# Refining a minibinder against a ParE-like toxin

The target was a bacterial ParE-like toxin domain-containing protein.

Target sequence: MAIISLPTKRFWKCYWNLPGKIRTLADNSYKLWKEDPFHPSLKFEEIRPDIWRIKIGYRYRAIAKRYDNSVVWMWIGSHEDYNKLLGRV

Starting binder: DLEEVLEKLFEAVEENPEARELFEAYKERGVPTEEELIELFEAAEGDPDRVKRIIDKLIKEAGLSVERVFKIIVDYIDPDGEFEKILPELQ

Backbone model:
């Protein structure tokens, strides 16, 4: 159960750079995440120590820092950019 | 709700010169004490009763340590440093 969930300024900057349809999809994914963080469609999974990822449709991802009762959303962007962040070029 | 209150508070920390100065000093020195965290929030918010309620919600109700609360603030205000530290491959 996540008690504190905070999107950062960087997250919002990335969010507003998304296509409008993707922002709507992100809004829906976040709503689902708040209701059921481990819903299978979200793939909310740890990818590095304390770094978690969700899927936003097929082509987008969001990254959060999670520790105990806090989740801080750091970034949102395309799957391609996500792979670059992870060094999966 | 608490998340909305926190977003406004942390934005005020970033925008208020006195609060920002305290934030930068604590960030350089390391983890603040609870009293120092309260001082930071009061500089940004101004209402001691609201600050007390926020601190109680974060520490007493949510079970966060002062250290964790401060790290959330750092991640919120200055995420580039934390983000690059964790995912350096983009440097």
């Amino acid at each position: 159960m996540a008690i504190i969930s905070l999107p950062t300024k960087r997250f919002w900057k990335c969010y507003w750079n998304l296509p409008g349809k993707i922002r709507t999809l992100a809004d829906n994914s976040y709503k689902l995440w708040k209701e059921d963080p481990f819903h299978p469609s979200l793939k909310f999974e740890e990818i590095r120590p304390d770094i978690w990822r969700i899927k936003i449709g097929y082509r987008y991802r969001a990254i959060a820092k999670r520790y105990d009762n806090s989740v801080v959303w750091m970034w949102i962007g395309s799957h391609e950019d996500y792979n670059k962040l992870l060094g999966r070029v | 709700d608490l998340e909305e209150v926190l977003e406004k508070l942390f934005e005020a920390v970033e925008e208020n010169p006195e609060a920002r100065e305290l934030f930068e000093a604590y960030k350089e020195r390391g983890v603040p004490t609870e009293e120092e965290l309260i001082e930071l929030f009061e500089a940004a918010e101004g209402d001691p009763d609201r600050v007390k309620r926020i601190i109680d919600k974060l520490i007493k109700e949510a079970g966060l340590s002062v250290e964790r609360v401060f790290k959330i603030i750092v991640d919120y205000i200055d995420p580039d440093g934390e983000f690059e530290k964790i995912l350096p491959e983009l440097q």

All structures here were computed, and every effect on binding is a prediction, not a measurement.

## Step 1. Leu6 to Ile and Asp80 to Leu

Against the starting design, Leu6 to Ile with Asp80 to Leu was predicted to lose on binding. The binder's Leu6, in helix 1, had rested against the target's Leu6, while Asp80, in helix 6, had formed a salt bridge with target Arg10. Leucine cannot replace that charge, but the variant had no reliably modelled binding position, so the cause remained uncertain. Both substitutions were dropped.

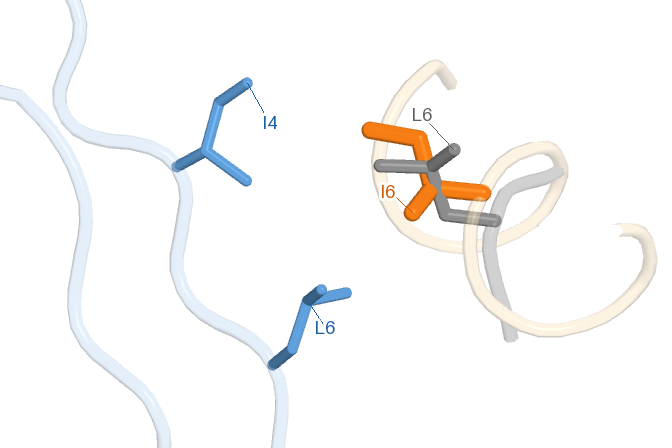
Leu6 to Ile beside target Ile4 and Leu6, with the old side chain gray, the new one orange and target residues blue. The close-ups each come from a single predicted structure, whose polar contacts are dashed; only those that persist from model to model count as bonds in the text.

## Step 2. Glu3 to Ser and Ile86 to Met

With Glu3 to Ser and Ile86 to Met, predicted binding was greatly improved. In helix 1, serine kept the hydrogen bond to the backbone of target Ser5 but gave up the salt bridge with target Lys34. In helix 6, flexible methionine still touched target Ile51 and traded target Lys65 for Arg48. Neither substitution could be credited alone, and both were carried forward.

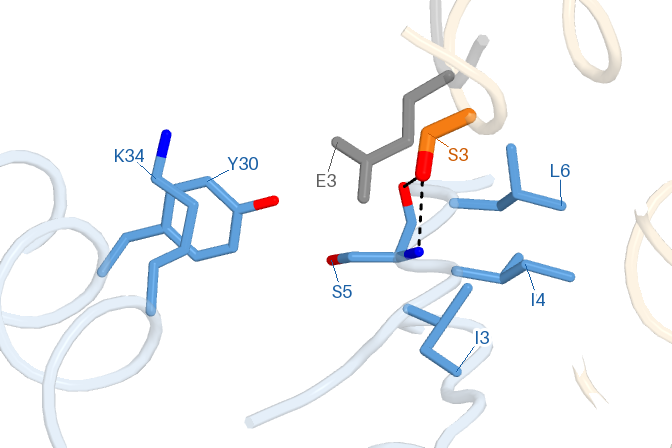
Glu3 to Ser near target Ile4, Ser5, Leu6 and Lys34.

## Step 3. Lys85 to Asp

Once Lys85 to Asp was made, binding was expected to be far poorer than for the best design so far. Lys85, in helix 6, had no lasting contact with the target, yet the variant could not be placed with confidence. The contacts did not explain the cost of this charge reversal, and lysine stayed.

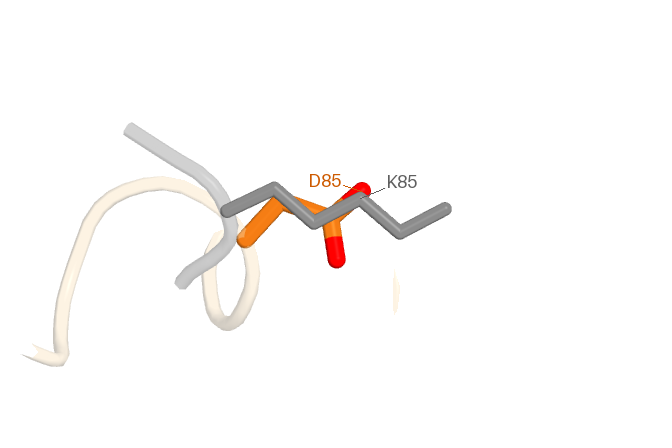
Lys85 to Asp, with no target residue close enough to draw.

## Step 4. Ser3 to Gly

When Ser3 to Gly was applied, predicted binding went down. Glycine only grazed target Ser5 and Leu6, and the hydrogen bond to the Ser5 backbone disappeared. Losing that bond, perhaps along with some helix stability, probably outweighed new contacts elsewhere. Serine was retained.

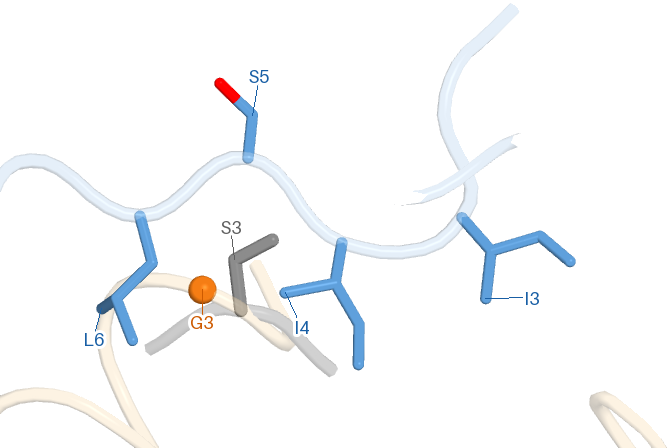
Ser3 to Gly beside target Ile3, Ile4, Ser5 and Leu6.

## Step 5. Arg68 to Ala

Arg68 to Ala made the binder more potent, in prediction, than the best design so far. Arginine, in helix 5, had leaned on target Tyr67 and paired with target Asp68, whereas alanine merely brushed Tyr67. However, binder Leu64 now reached that tyrosine, Ile72 reached target Val72, and Glu7 met target Leu6. Removing bulk may have let the binder settle more closely. Alanine was kept.

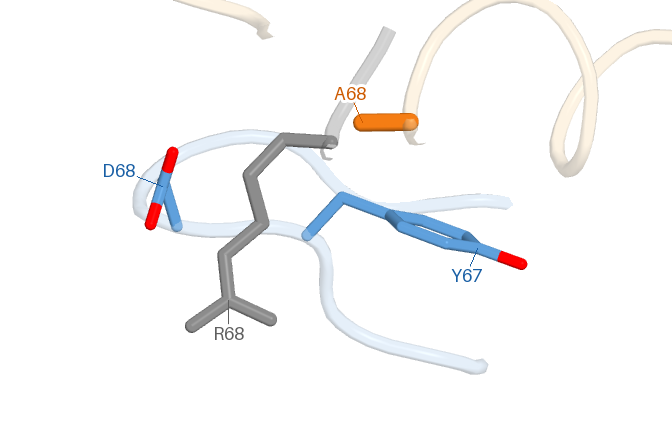
Arg68 to Ala beside target Tyr67 and Asp68.

## Step 6. Ile72 to Ala, Asp75 to Leu, Met86 to Ile and Pro88 to Glu

Ile72 to Ala, Asp75 to Leu, Met86 to Ile and Pro88 to Glu were evaluated together, and the predicted effect was strongly unfavorable. In helix 5, Ala72 lost most of isoleucine's contact with target Tyr67 and Val72. Leu75 touched both but forfeited aspartate's salt bridge to target Lys65 and hydrogen bond to Tyr67. Ile86 gained hydrophobic contacts, while position 88 made none before or after. No single cause could be isolated, and the set was discarded.

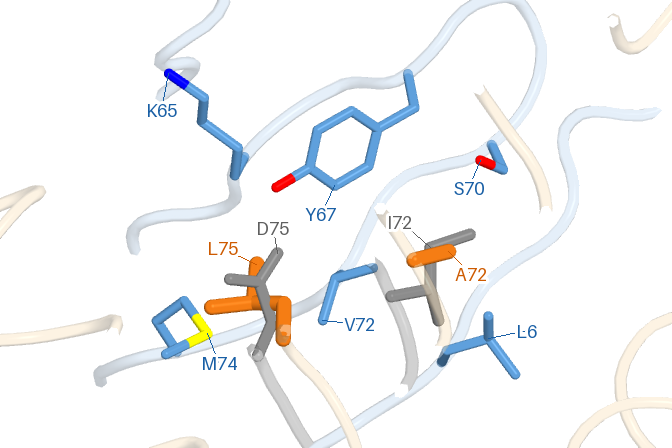
Asp75 to Leu and Ile72 to Ala near target Lys65, Tyr67, Val72 and Met74.

## Step 7. Phe10 to Leu, Glu14 to Arg, Asp75 to Ala and Pro79 to Glu

Against the best design so far, Phe10 to Leu, Glu14 to Arg, Asp75 to Ala and Pro79 to Glu together won on predicted binding. Unlike proline, Glu79 in helix 6 hydrogen-bonded to target Thr8 and the backbone of Lys9 and Arg10. An acidic side chain suits such exposed backbone amides and may have offset the losses.

Leu10 made less contact with target Leu6, and Ala75 exchanged its polar bonds for contact with target Val72. Arg14 put a like charge beside target Lys9, although binder Glu11 took over that salt bridge. All four substitutions went forward.

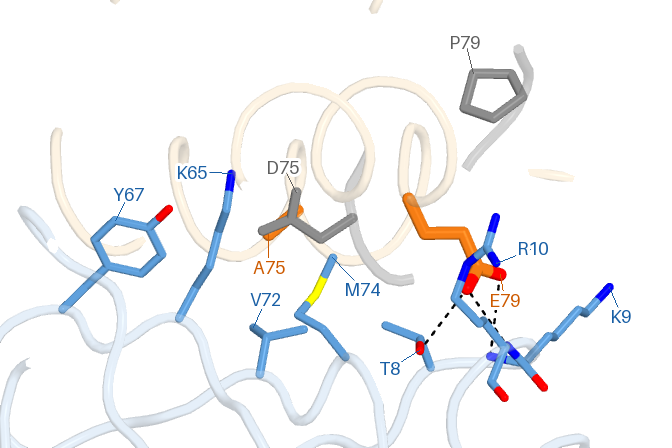
Asp75 to Ala and Pro79 to Glu near target Thr8, Lys9, Arg10 and Val72.

## Step 8. Glu82 to Gly

Under Glu82 to Gly, modelled binding was impaired. Glu82, in helix 6, lost its salt bridge and backbone hydrogen bond to target Lys65. Binder Glu79 also lost its bonds to target Thr8 and Lys9, suggesting that glycine unsettled the surrounding helix. Glutamate stayed.

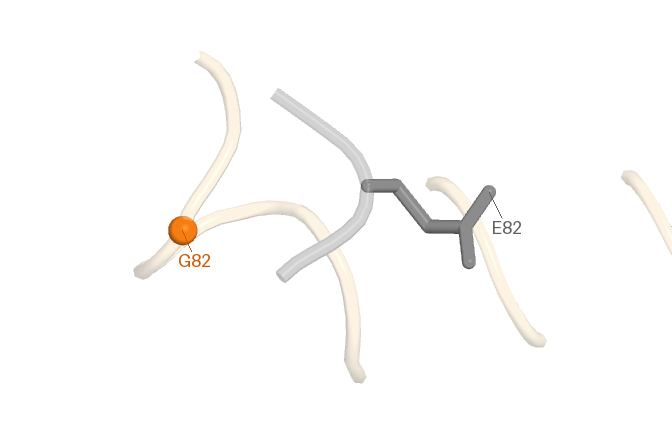
Glu82 to Gly, with the old binder laid onto the new pose and no target residue close enough to draw.

## Step 9. Glu61 to Thr and Leu90 to Met

With Glu61 to Thr and Leu90 to Met, binding was expected to be comparable. In helix 4, Thr61 lost a backbone-to-backbone hydrogen bond with target Ala2, which was apparently dispensable. Neither residue at position 90 touched the target consistently. The pair was not adopted.

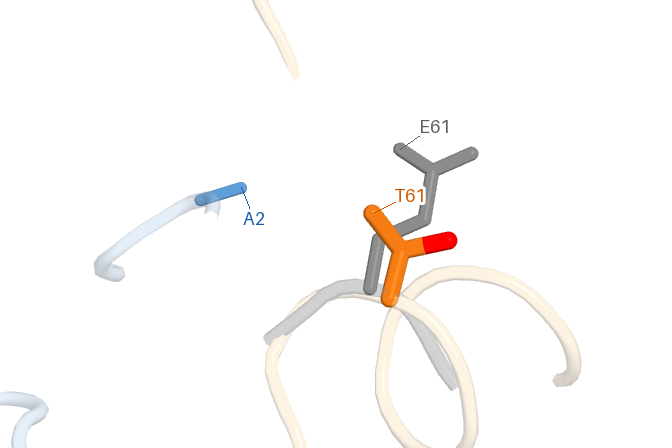
Glu61 to Thr beside target Ala2.

## Step 10. Phe83 to Gln

When Phe83 to Gln was applied, predicted binding fell sharply. The ring, in helix 6, had nestled against target Arg10, Met74, Trp75 and Leu85. Glutamine added a hydrogen bond to Arg10 but no longer reached Trp75 or Leu85. This largely hydrophobic patch seemed to need a large nonpolar partner, and phenylalanine remained.

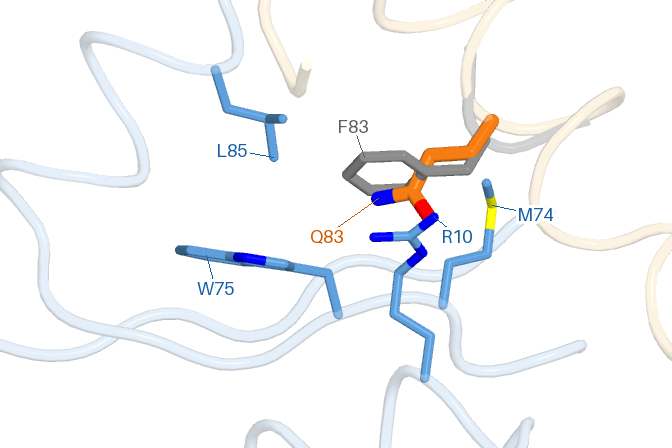
Phe83 to Gln among target Arg10, Met74, Trp75 and Leu85.

## Step 11. Met86 to Trp

Met86 to Trp left the binder less potent in the prediction. By now methionine lay against target Ile51, Ile63, Lys65 and Met74. Of these, tryptophan touched only Ile51, though the backbone hydrogen bond to target Arg48 survived. Its rigid rings probably fitted the site poorly, and methionine stayed.

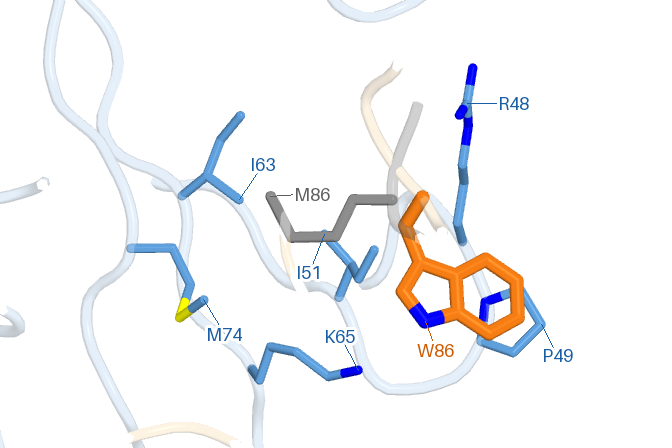
Met86 to Trp near target Arg48, Ile51, Ile63, Lys65 and Met74.

## Step 12. Leu2 to Met, Glu7 to Gln, Glu79 to Lys and Phe83 to Glu

Leu2 to Met, Glu7 to Gln, Glu79 to Lys and Phe83 to Glu were assessed jointly, and the computed effect was strongly unfavorable. Contacts from helix 1 to target Ile4 and Leu6 faded. Lys79 lost the bonds to the target's Thr8–Arg10 stretch, plausibly repelled by its positive charge, and Glu83 left the hydrophobic patch. The individual costs could not be separated, and all four were rejected.

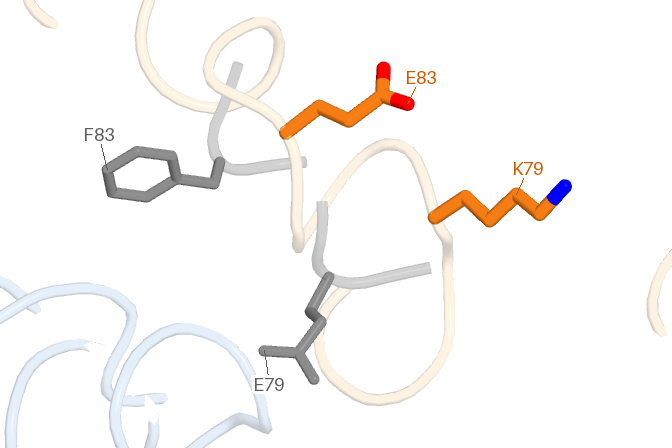
Glu79 to Lys and Phe83 to Glu, with the old binder laid onto the new pose and no target residue close enough to draw.

## Step 13. Ser3 to Asp, Arg14 to Ala, Glu79 to Asp and Pro88 to Lys

Against the best design so far, Ser3 to Asp, Arg14 to Ala, Glu79 to Asp and Pro88 to Lys likely tied on predicted binding. Asp3 kept the bond to target Ser5 and paired with target Lys34, while Ala14 removed the like charge near target Lys9. Asp79 kept the backbone bonds but not the hydrogen bond to target Thr8. Lys88 lost contact with target Leu86, and binder Glu82 released target Lys65. Gains and losses may have cancelled, and nothing was adopted.

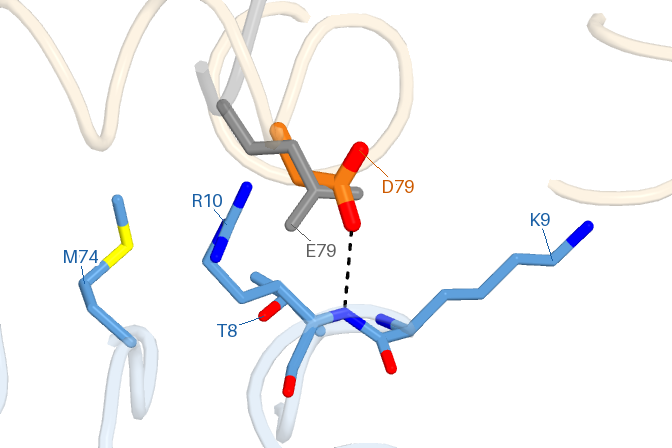
Glu79 to Asp near target Thr8, Lys9 and Arg10.

## Step 14. Ile72 to Thr

With Ile72 to Thr, predicted binding was improved. Threonine exchanged contacts with target Tyr67 and Val72 for a hydrogen bond to target Ser70. Binder Ala62 and Ser65 also gained hydrogen bonds to target Asn69 and Asp68, respectively. A small hydroxyl-bearing residue seemed to suit this polar turn, despite some lost contacts from helix 6. Threonine was carried forward.

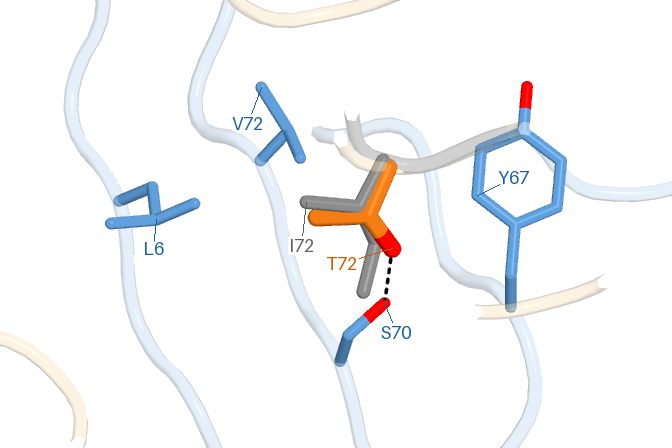
Ile72 to Thr near target Tyr67, Ser70 and Val72.

## Step 15. Ala43 to Ile and Val66 to Ile

After Ala43 to Ile and Val66 to Ile, binding was expected to be comparable. These positions, in helices 3 and 5, made no regular target contact before or after, which probably explained the tie. Neither substitution was kept.

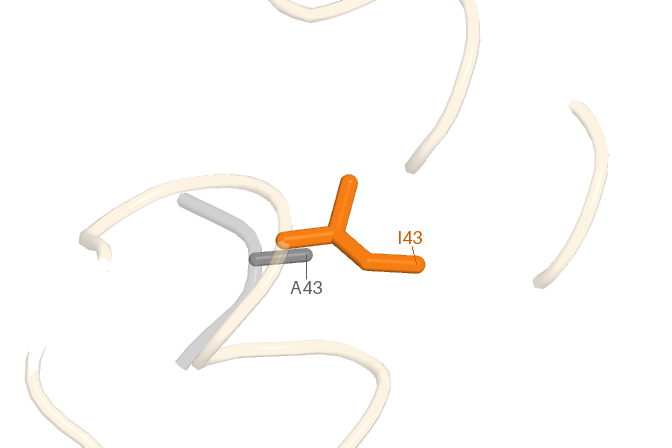
Ala43 to Ile, with no target residue close enough to draw.

## Step 16. Asp56 to Glu

When Asp56 to Glu was applied, predicted binding stayed flat. This substitution in helix 4 preserved the charge, and neither side chain engaged the target. Aspartate remained.

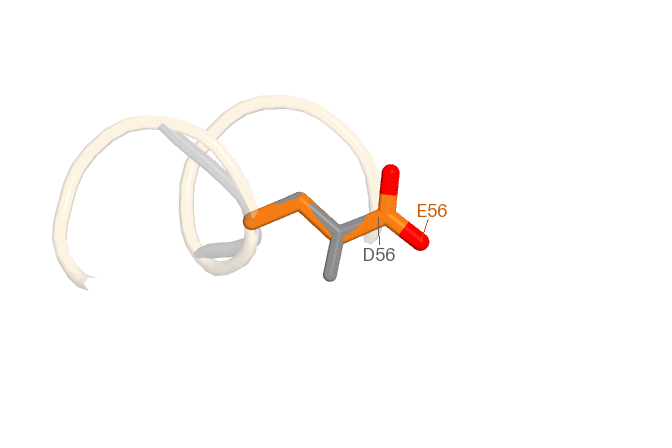
Asp56 to Glu, with no target residue close enough to draw.

## Step 17. Leu2 to Tyr, Arg14 to Met, Leu64 to Met and Thr72 to Lys

Leu2 to Tyr, Arg14 to Met, Leu64 to Met and Thr72 to Lys together made the binder far less potent in the prediction. Leu2 had touched target Ile4, and Arg14 had sat near target Lys9. Leu64, in a loop, had covered the target's Asp68–Ser70 turn, where Thr72 made its hydrogen bond. Larger residues at positions 2 and 72 may have crowded the interface, but without a dependable model of the complex this remained a guess. The set was dropped.

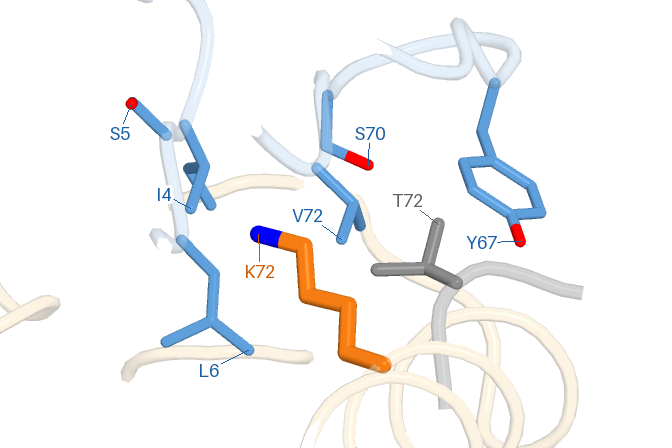
Thr72 to Lys near target Leu6, Tyr67, Ser70 and Val72.

## The final design

The best design overall came from step 14. It carried Ser3, Leu10, Arg14, Ala68, Thr72, Ala75, Glu79 and Met86, had a confidently modelled interface, and was predicted to bind far better than the starting design.

Final binder: DLSEVLEKLLEAVRENPEARELFEAYKERGVPTEEELIELFEAAEGDPDRVKRIIDKLIKEAGLSVEAVFKTIVAYIDEDGEFEKMLPELQ

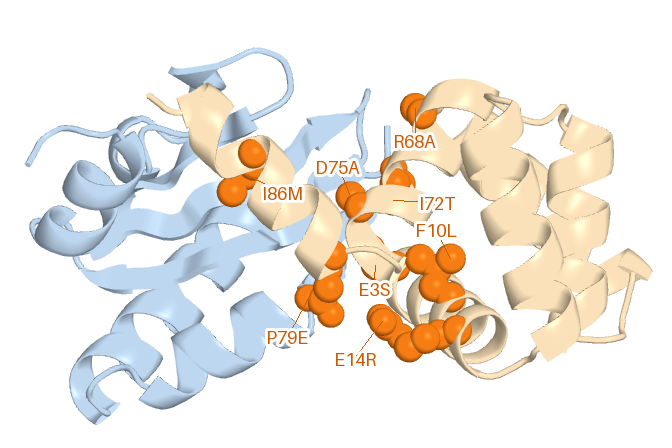
The final complex, with the target pale blue, the binder pale orange and side chains that differ from the start as orange spheres.

## What this target wants from a binder

The predictions favored hydrophobic side chains from helix 6: aromatic Phe83 against target Met74 and Trp75, and flexible Met86 against target Ile51, Ile63 and Met74. They also favored acidic residues nearby, with position 79 bonding to the target's Lys9–Arg10 backbone, Asp80 facing target Arg10 and Glu82 facing target Lys65. The evidence for positions 79 and 80 came only from combined substitutions.

Along the target's first strand, the preferred designs kept binder Leu2 and Leu6 against target Ile4 and Leu6, with a side chain at position 3 that hydrogen-bonded to the target's Ser5 backbone. Near the target's Tyr67–Ser70 turn, small residues fared best: alanine at binder position 68 and threonine at 72.

The predictions argued against polar residues at binder position 83, tryptophan at 86, glycine at 3 or 82, and aspartate at 85.